The target is a DUF1579 domain-containing protein from Bacteroidota, possibly a single domain of it: MNKLKSLTGKWEGEYTLGPEYESDEGKTFEFILDLIAENGTFVGKCIEREMSEQLVEPIIISGFWNEELISFTKQYPFSYYIDENGELVIDRTKEHPEIVYTGVYNSLSDCFSGDFEMVIESIPGSDCWIESVLTGKWLMKKMEIS

The starting design is an 85-residue minibinder: FNLPDELERTVEDGDVTYYLFVRISLDDDGDLIAILDVVVVDPDGRISSYRKHIPLAAVPDAEEMNISDLMDYAFDLFLDVMRSR

The site centers on the target's strand residues Trp129, Ile130, Glu131, Ser132, Val133 and Thr135, with Glu117, Ile123 and Pro124 also in strands. Helical Pro19 and Glu20 and loop residues Glu22, Gly125, Asp127 and Cys128 complete it.

All structures and binding outcomes here are computed predictions, not measurements. The starting design, which the prediction cannot place reliably on the target, serves as the first lead.

## Candidate 1: Ile47Val

Ile47Val, in the binder's fourth strand, makes the modelled interaction stronger. The design now has a credible position, with Val47 against the target's Pro19. Valine keeps the branching that suits a strand and may fit more easily beside the proline ring, though there is no reliable earlier pose for comparison. This becomes the current lead.

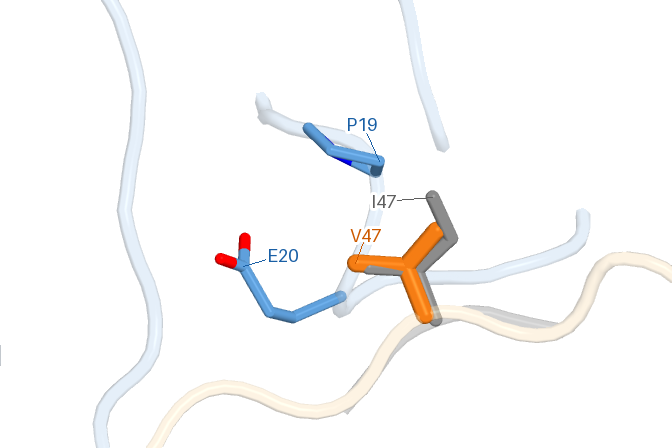
Ile47Val near Pro19 and Glu20, with the old side chain gray, the new one orange and target residues blue. Only one of the repeated predictions is pictured each time, with dashes for its possible hydrogen bonds; a bond that most other predictions lack is treated as absent in the text.

## Candidate 2: Phe78Tyr

In the binder's first helix, Phe78Tyr is predicted to be harmless. Either ring rests on the target's Ile130, so the added hydroxyl seems to matter little. Binder Met82 picks up contacts with target Ile123 and Ile130, without evident benefit. The lead keeps Phe78.

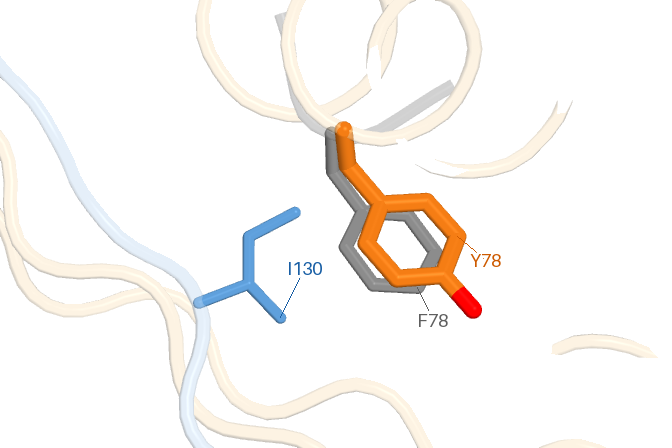
Phe78Tyr beside the target's Ile130.

## Candidate 3: His53Trp

Predicted binding stays about level with His53Trp, in the fourth strand. Both residues lie against the target's Trp129, pair with its backbone and hydrogen-bond to Glu131. The larger ring loses histidine's packing against Glu131, and the change is not kept.

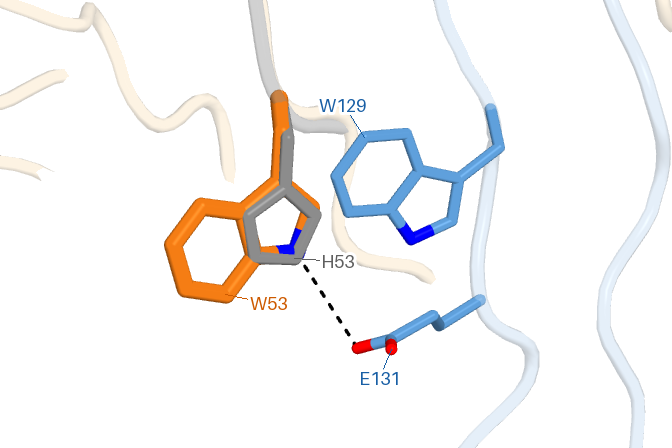
His53Trp with the target's Trp129 and Glu131.

## Candidate 4: Ser49Tyr and His53Phe

Ser49Tyr and His53Phe, both in the fourth strand, give a better predicted binder. Tyr49 gives up serine's hydrogen bond to the target's Glu20 but still touches it, keeps the backbone bond to Val133, and now lies across Val133 and Thr135. Phe53 loses the hydrogen bond to target Glu131 while retaining the other contacts, and binder Ala58 meets target Asp127.

Broader nonpolar contact may outweigh the lost hydrogen bonds, but this candidate cannot divide the credit. Both changes enter the current lead.

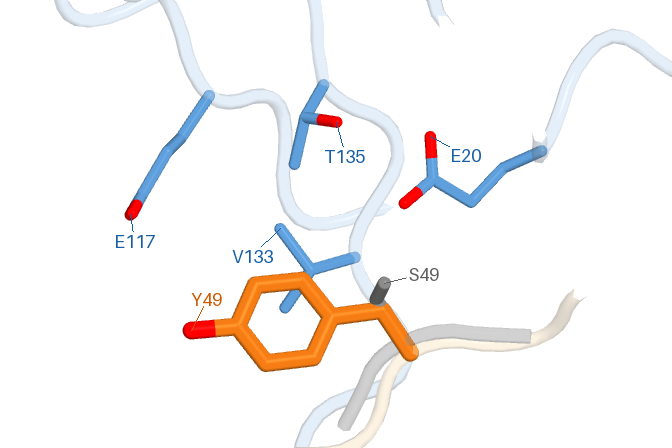
Ser49Tyr among the target's Glu20, Glu117, Val133 and Thr135.

## Candidate 5: Leu77Lys

The helix change Leu77Lys is predicted to be tolerated. Neither side chain makes lasting contact with the target, which probably explains why adding a charge matters so little. Leu77 stays.

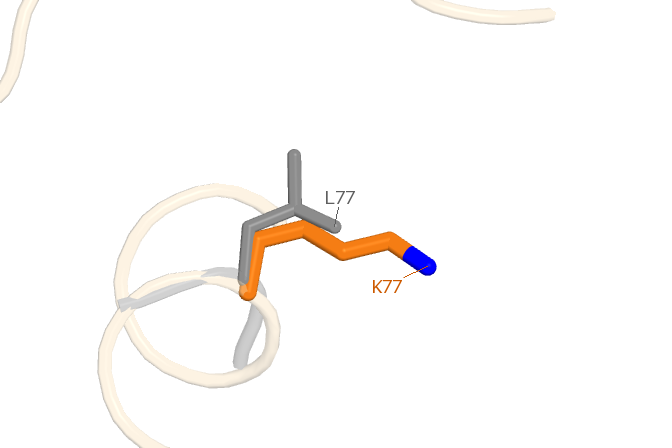
Leu77Lys, with no target residue close enough to draw.

## Candidate 6: Arg46Lys

With Arg46Lys in the fourth strand, the modelled interaction is essentially unchanged. Arginine only grazes the target's Glu22, while lysine settles against it. Both offer a positive charge near this acidic loop residue, and the lead retains arginine.

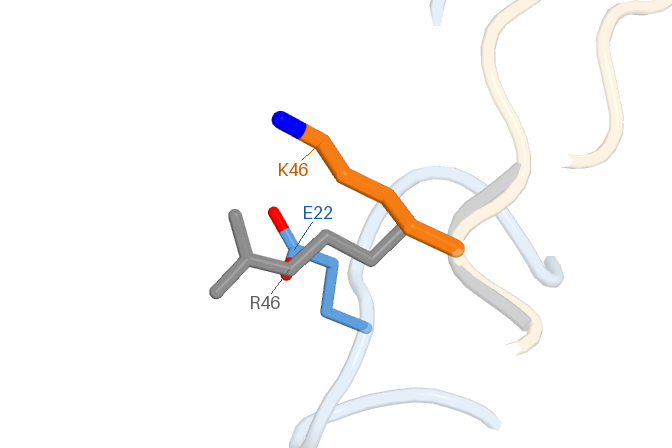
Arg46Lys next to the target's Glu22.

## Candidate 7: Tyr49Phe and Phe53Leu

Combining Tyr49Phe and Phe53Leu in the fourth strand is predicted to be harmful. Position 49 still meets the target's Glu20, Val133 and Thr135, position 53 still meets Trp129 and Glu131, and the backbone bonds survive. The contacts therefore do not explain the loss. The missing hydroxyl, the missing ring at 53, or both could be responsible, and neither change is adopted.

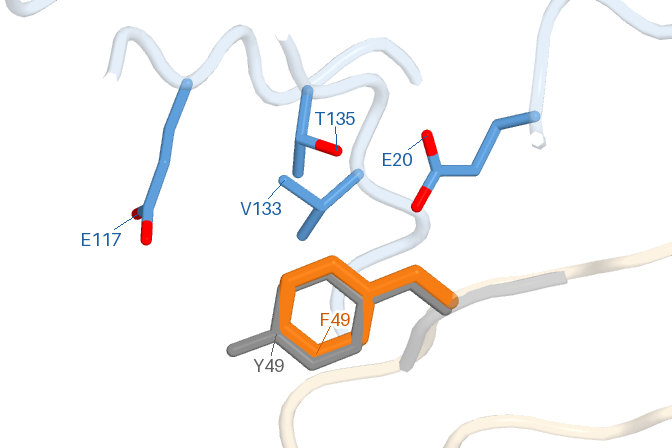
Tyr49Phe with the target's Glu20, Glu117, Val133 and Thr135.

## Candidate 8: Tyr49Ser and Phe53Tyr

The design carrying Tyr49Ser and Phe53Tyr is expected to be a weaker binder. Ser49 restores the hydrogen bond to the target's Glu20, and Tyr53 forms one to Glu131, but the side-chain packing against Val133 and Thr135 disappears. The polar contacts apparently cannot replace that coverage, although the two changes are not separated here. The current lead stands.

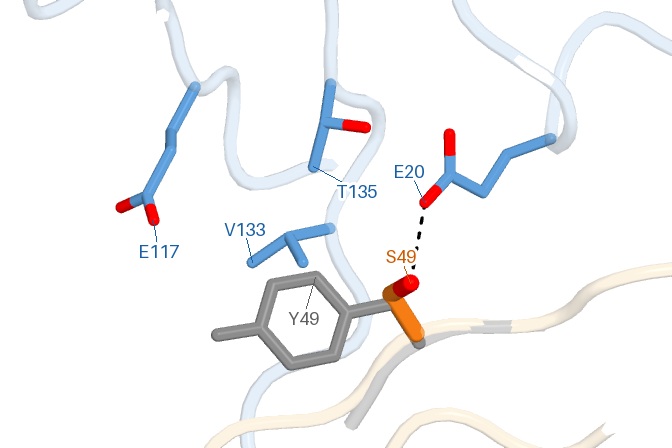
Tyr49Ser facing the target's Glu20, Glu117, Val133 and Thr135.

## Candidate 9: Phe78Met

Phe78Met, in the helix, makes the modelled interaction much weaker. Methionine still reaches the target's Ile130, so the contacts alone do not account for the drop. Since tyrosine is tolerated, a rigid aromatic ring may be needed to cover Ile130 or to support the binder's own fold. Phe78 remains.

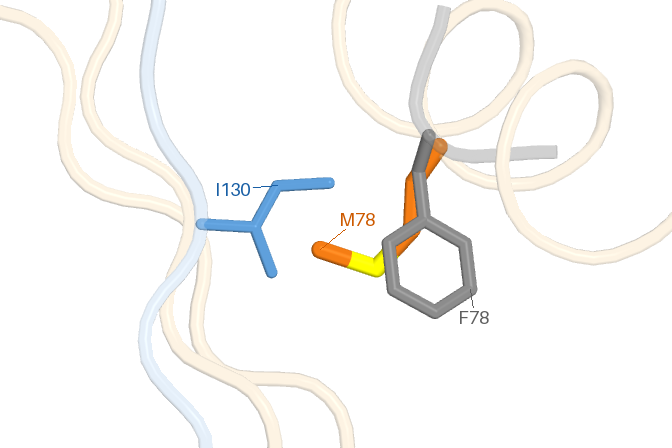
Phe78Met against the target's Ile130.

## Candidate 10: Arg51Gly

Arg51Gly, midway along the contacting stretch of the fourth strand, is predicted to be severely damaging. Arginine forms a salt bridge with the target's Glu117 and a backbone hydrogen bond with Glu131; with glycine, the binder can no longer be placed reliably. Glycine removes the charge and also favors strands poorly, so both effects may contribute. The lead keeps Arg51.

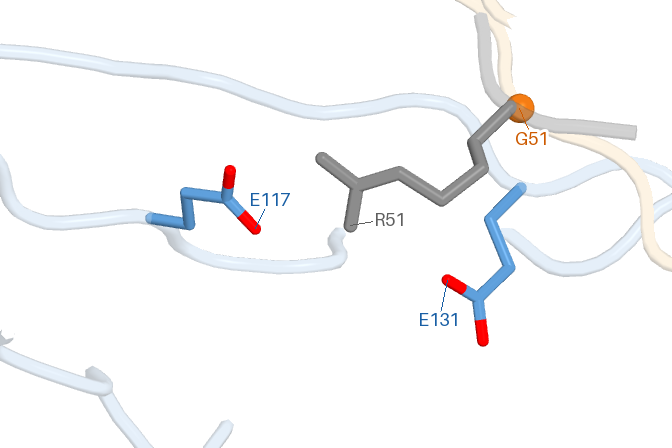
Arg51Gly, with the variant laid onto the earlier design's pose, near the target's Glu117 and Glu131.

## Candidate 11: Lys52Tyr

Lys52Tyr, in the same strand, yields neither a better nor a poorer predicted binder. Lysine lies against the target's Cys128 and Ile130, and tyrosine adds Trp129. Touching more of the target brings no clear gain, so the change is set aside.

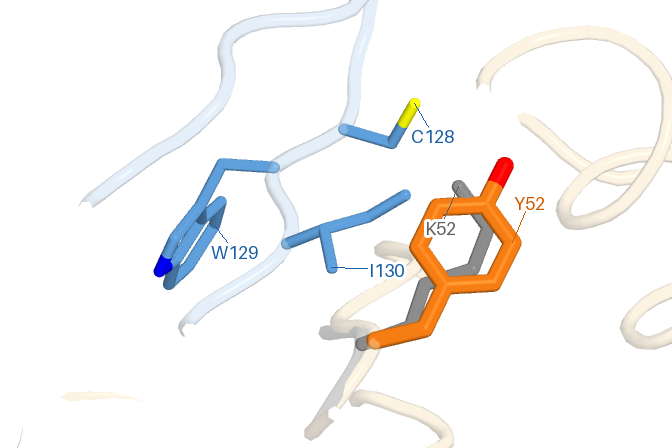
Lys52Tyr alongside the target's Cys128, Trp129 and Ile130.

## Candidate 12: Tyr49Ala

Tyr49Ala gives a far poorer predicted binder. Alanine preserves the strand's backbone bond to the target's Val133 and still touches Glu20, but loses the packing against Val133 and Thr135. This single change shows that the lead depends on the Tyr49 side chain, probably for covering that surface, and it stays.

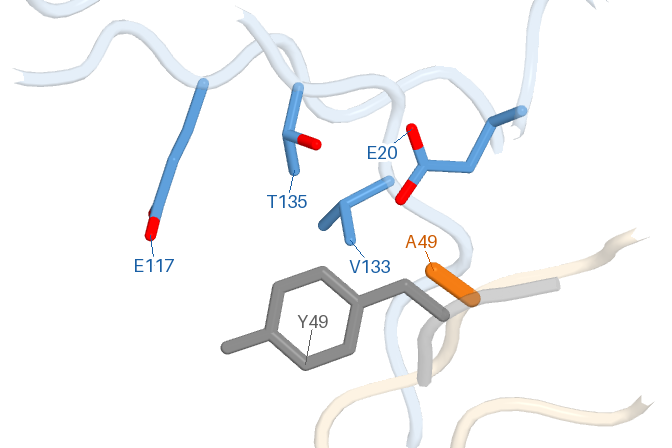
Tyr49Ala opposite the target's Glu20, Glu117, Val133 and Thr135.

## Candidate 13: Ser48Gln

The prediction treats Ser48Gln, in the fourth strand, as harmless. Both polar side chains merely brush the target's Glu20, suggesting a peripheral position where extra length adds little. Serine is retained.

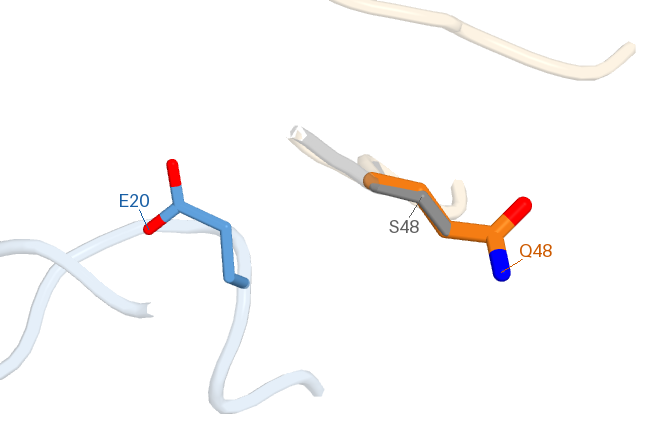
Ser48Gln near the target's Glu20.

## Candidate 14: Tyr50Asp

Tyr50Asp leaves the modelled interaction about as strong as before. From the fourth strand, tyrosine leans on the target's Ile130 and Ser132; aspartate still touches Ile130 and hydrogen-bonds to Ser132. That bond may offset the loss of the ring. The lead continues with Tyr50.

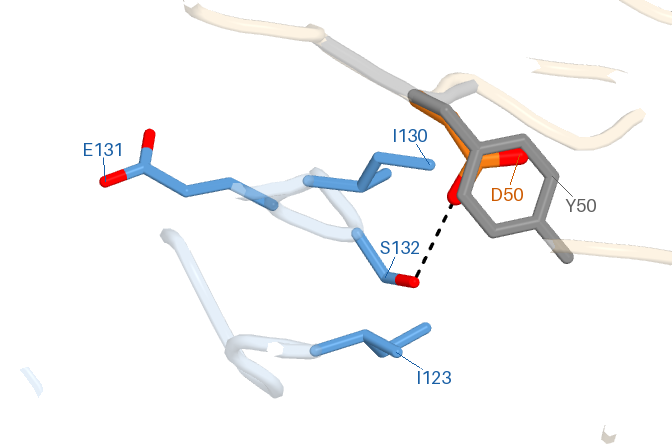
Tyr50Asp with the target's Ile123, Ile130, Glu131 and Ser132.

## Candidate 15: Val47Tyr and Arg51Thr

Together, the strand changes Val47Tyr and Arg51Thr are predicted to be very harmful. The lead's contacts here, Val47 with target Pro19 and Arg51 with target Glu117 and Glu131, give way to an uncertain placement. Threonine suits strands but cannot form the salt bridge, and tyrosine may crowd Pro19. Either could be the cause, and both are dropped.

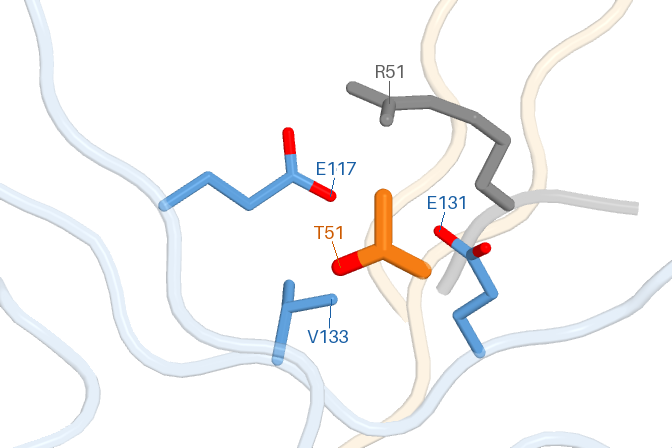
Arg51Thr near the target's Glu117, Glu131 and Val133.

## Candidate 16: Lys52Met

With Lys52Met in the fourth strand, the design is expected to be a much stronger binder. Methionine meets the same target residues as lysine, Cys128 and Ile130. In the binder's helix, Leu77 now reaches Cys128, and Met82 reaches Ile123 and Ile130.

A flexible, uncharged chain plausibly fits this nonpolar patch better than charged lysine or bulky tyrosine, letting the helix close in. The Met82 contacts also appear in candidate 2 without benefit, so they are unlikely to be the whole explanation. Met52 joins the current lead.

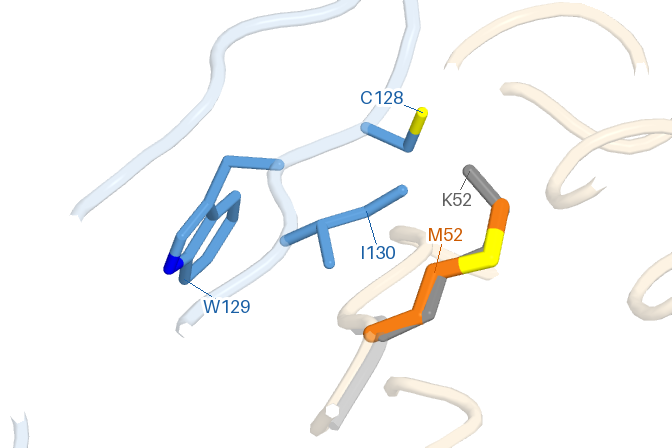
Lys52Met beside the target's Cys128, Trp129 and Ile130.

## Candidate 17: Arg85Lys

Arg85Lys, in the loop at the binder's end, makes no appreciable difference to predicted binding. Both residues rest against the target's Ile123, presumably through their hydrocarbon stems. Arg85 stays.

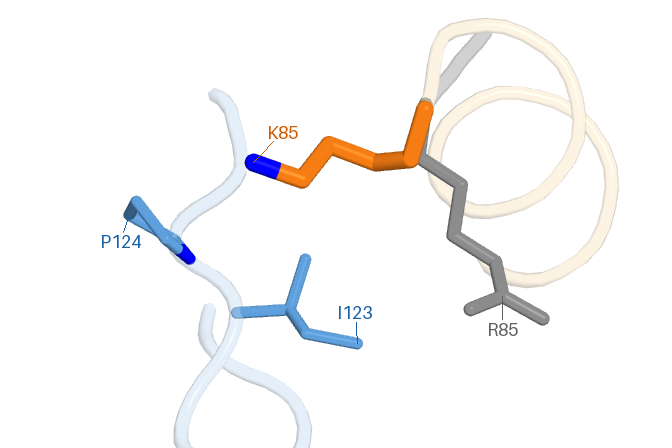
Arg85Lys by the target's Ile123 and Pro124.

## The resulting design

Candidate 16 is the best overall, carrying Ile47Val, Ser49Tyr, Lys52Met and His53Phe. It is a far better predicted binder than the start, with a confidently modelled interface.

Its sequence is: FNLPDELERTVEDGDVTYYLFVRISLDDDGDLIAILDVVVVDPDGRVSYYRMFIPLAAVPDAEEMNISDLMDYAFDLFLDVMRSR

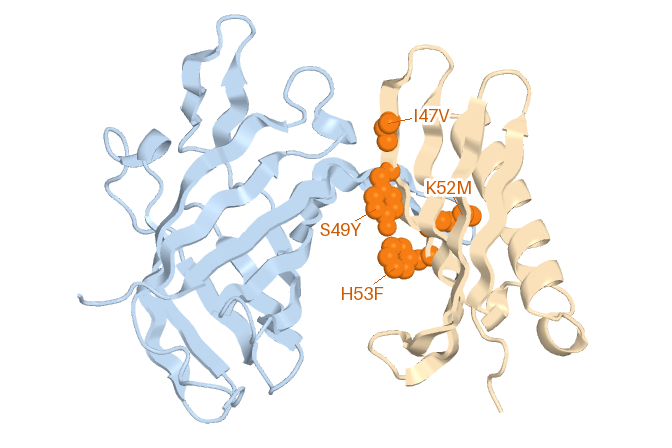
The whole final complex, with the target pale blue, the binder pale orange and side chains that differ from the start as orange spheres.

## What this target wants

The predictions favor a binder strand that pairs with the target's strand, with binder positions 49, 51 and 53 bonding to the backbone of target Val133, Glu131 and Trp129. Along it, they favor tyrosine at 49 to cover Val133 and Thr135, arginine at 51 to pair with Glu117, and compact valine at 47 beside Pro19. Phe53 lies against Trp129, as does binder Ile33, though the individual worth of each is unresolved.

They also favor nonpolar cover for the target's Ile123, Cys128 and Ile130. This comes from flexible methionine at binder position 52 and an aromatic ring at 78, joined by Leu77, Val81 and Met82.

The changes to avoid are small side chains at 49, loss of arginine at 51 and methionine at 78. Binder positions 46, 48, 50 and 85 tolerate the substitutions tried, as does 77 before Met52 brings it into contact. An added contact or hydrogen bond does not by itself promise stronger predicted binding.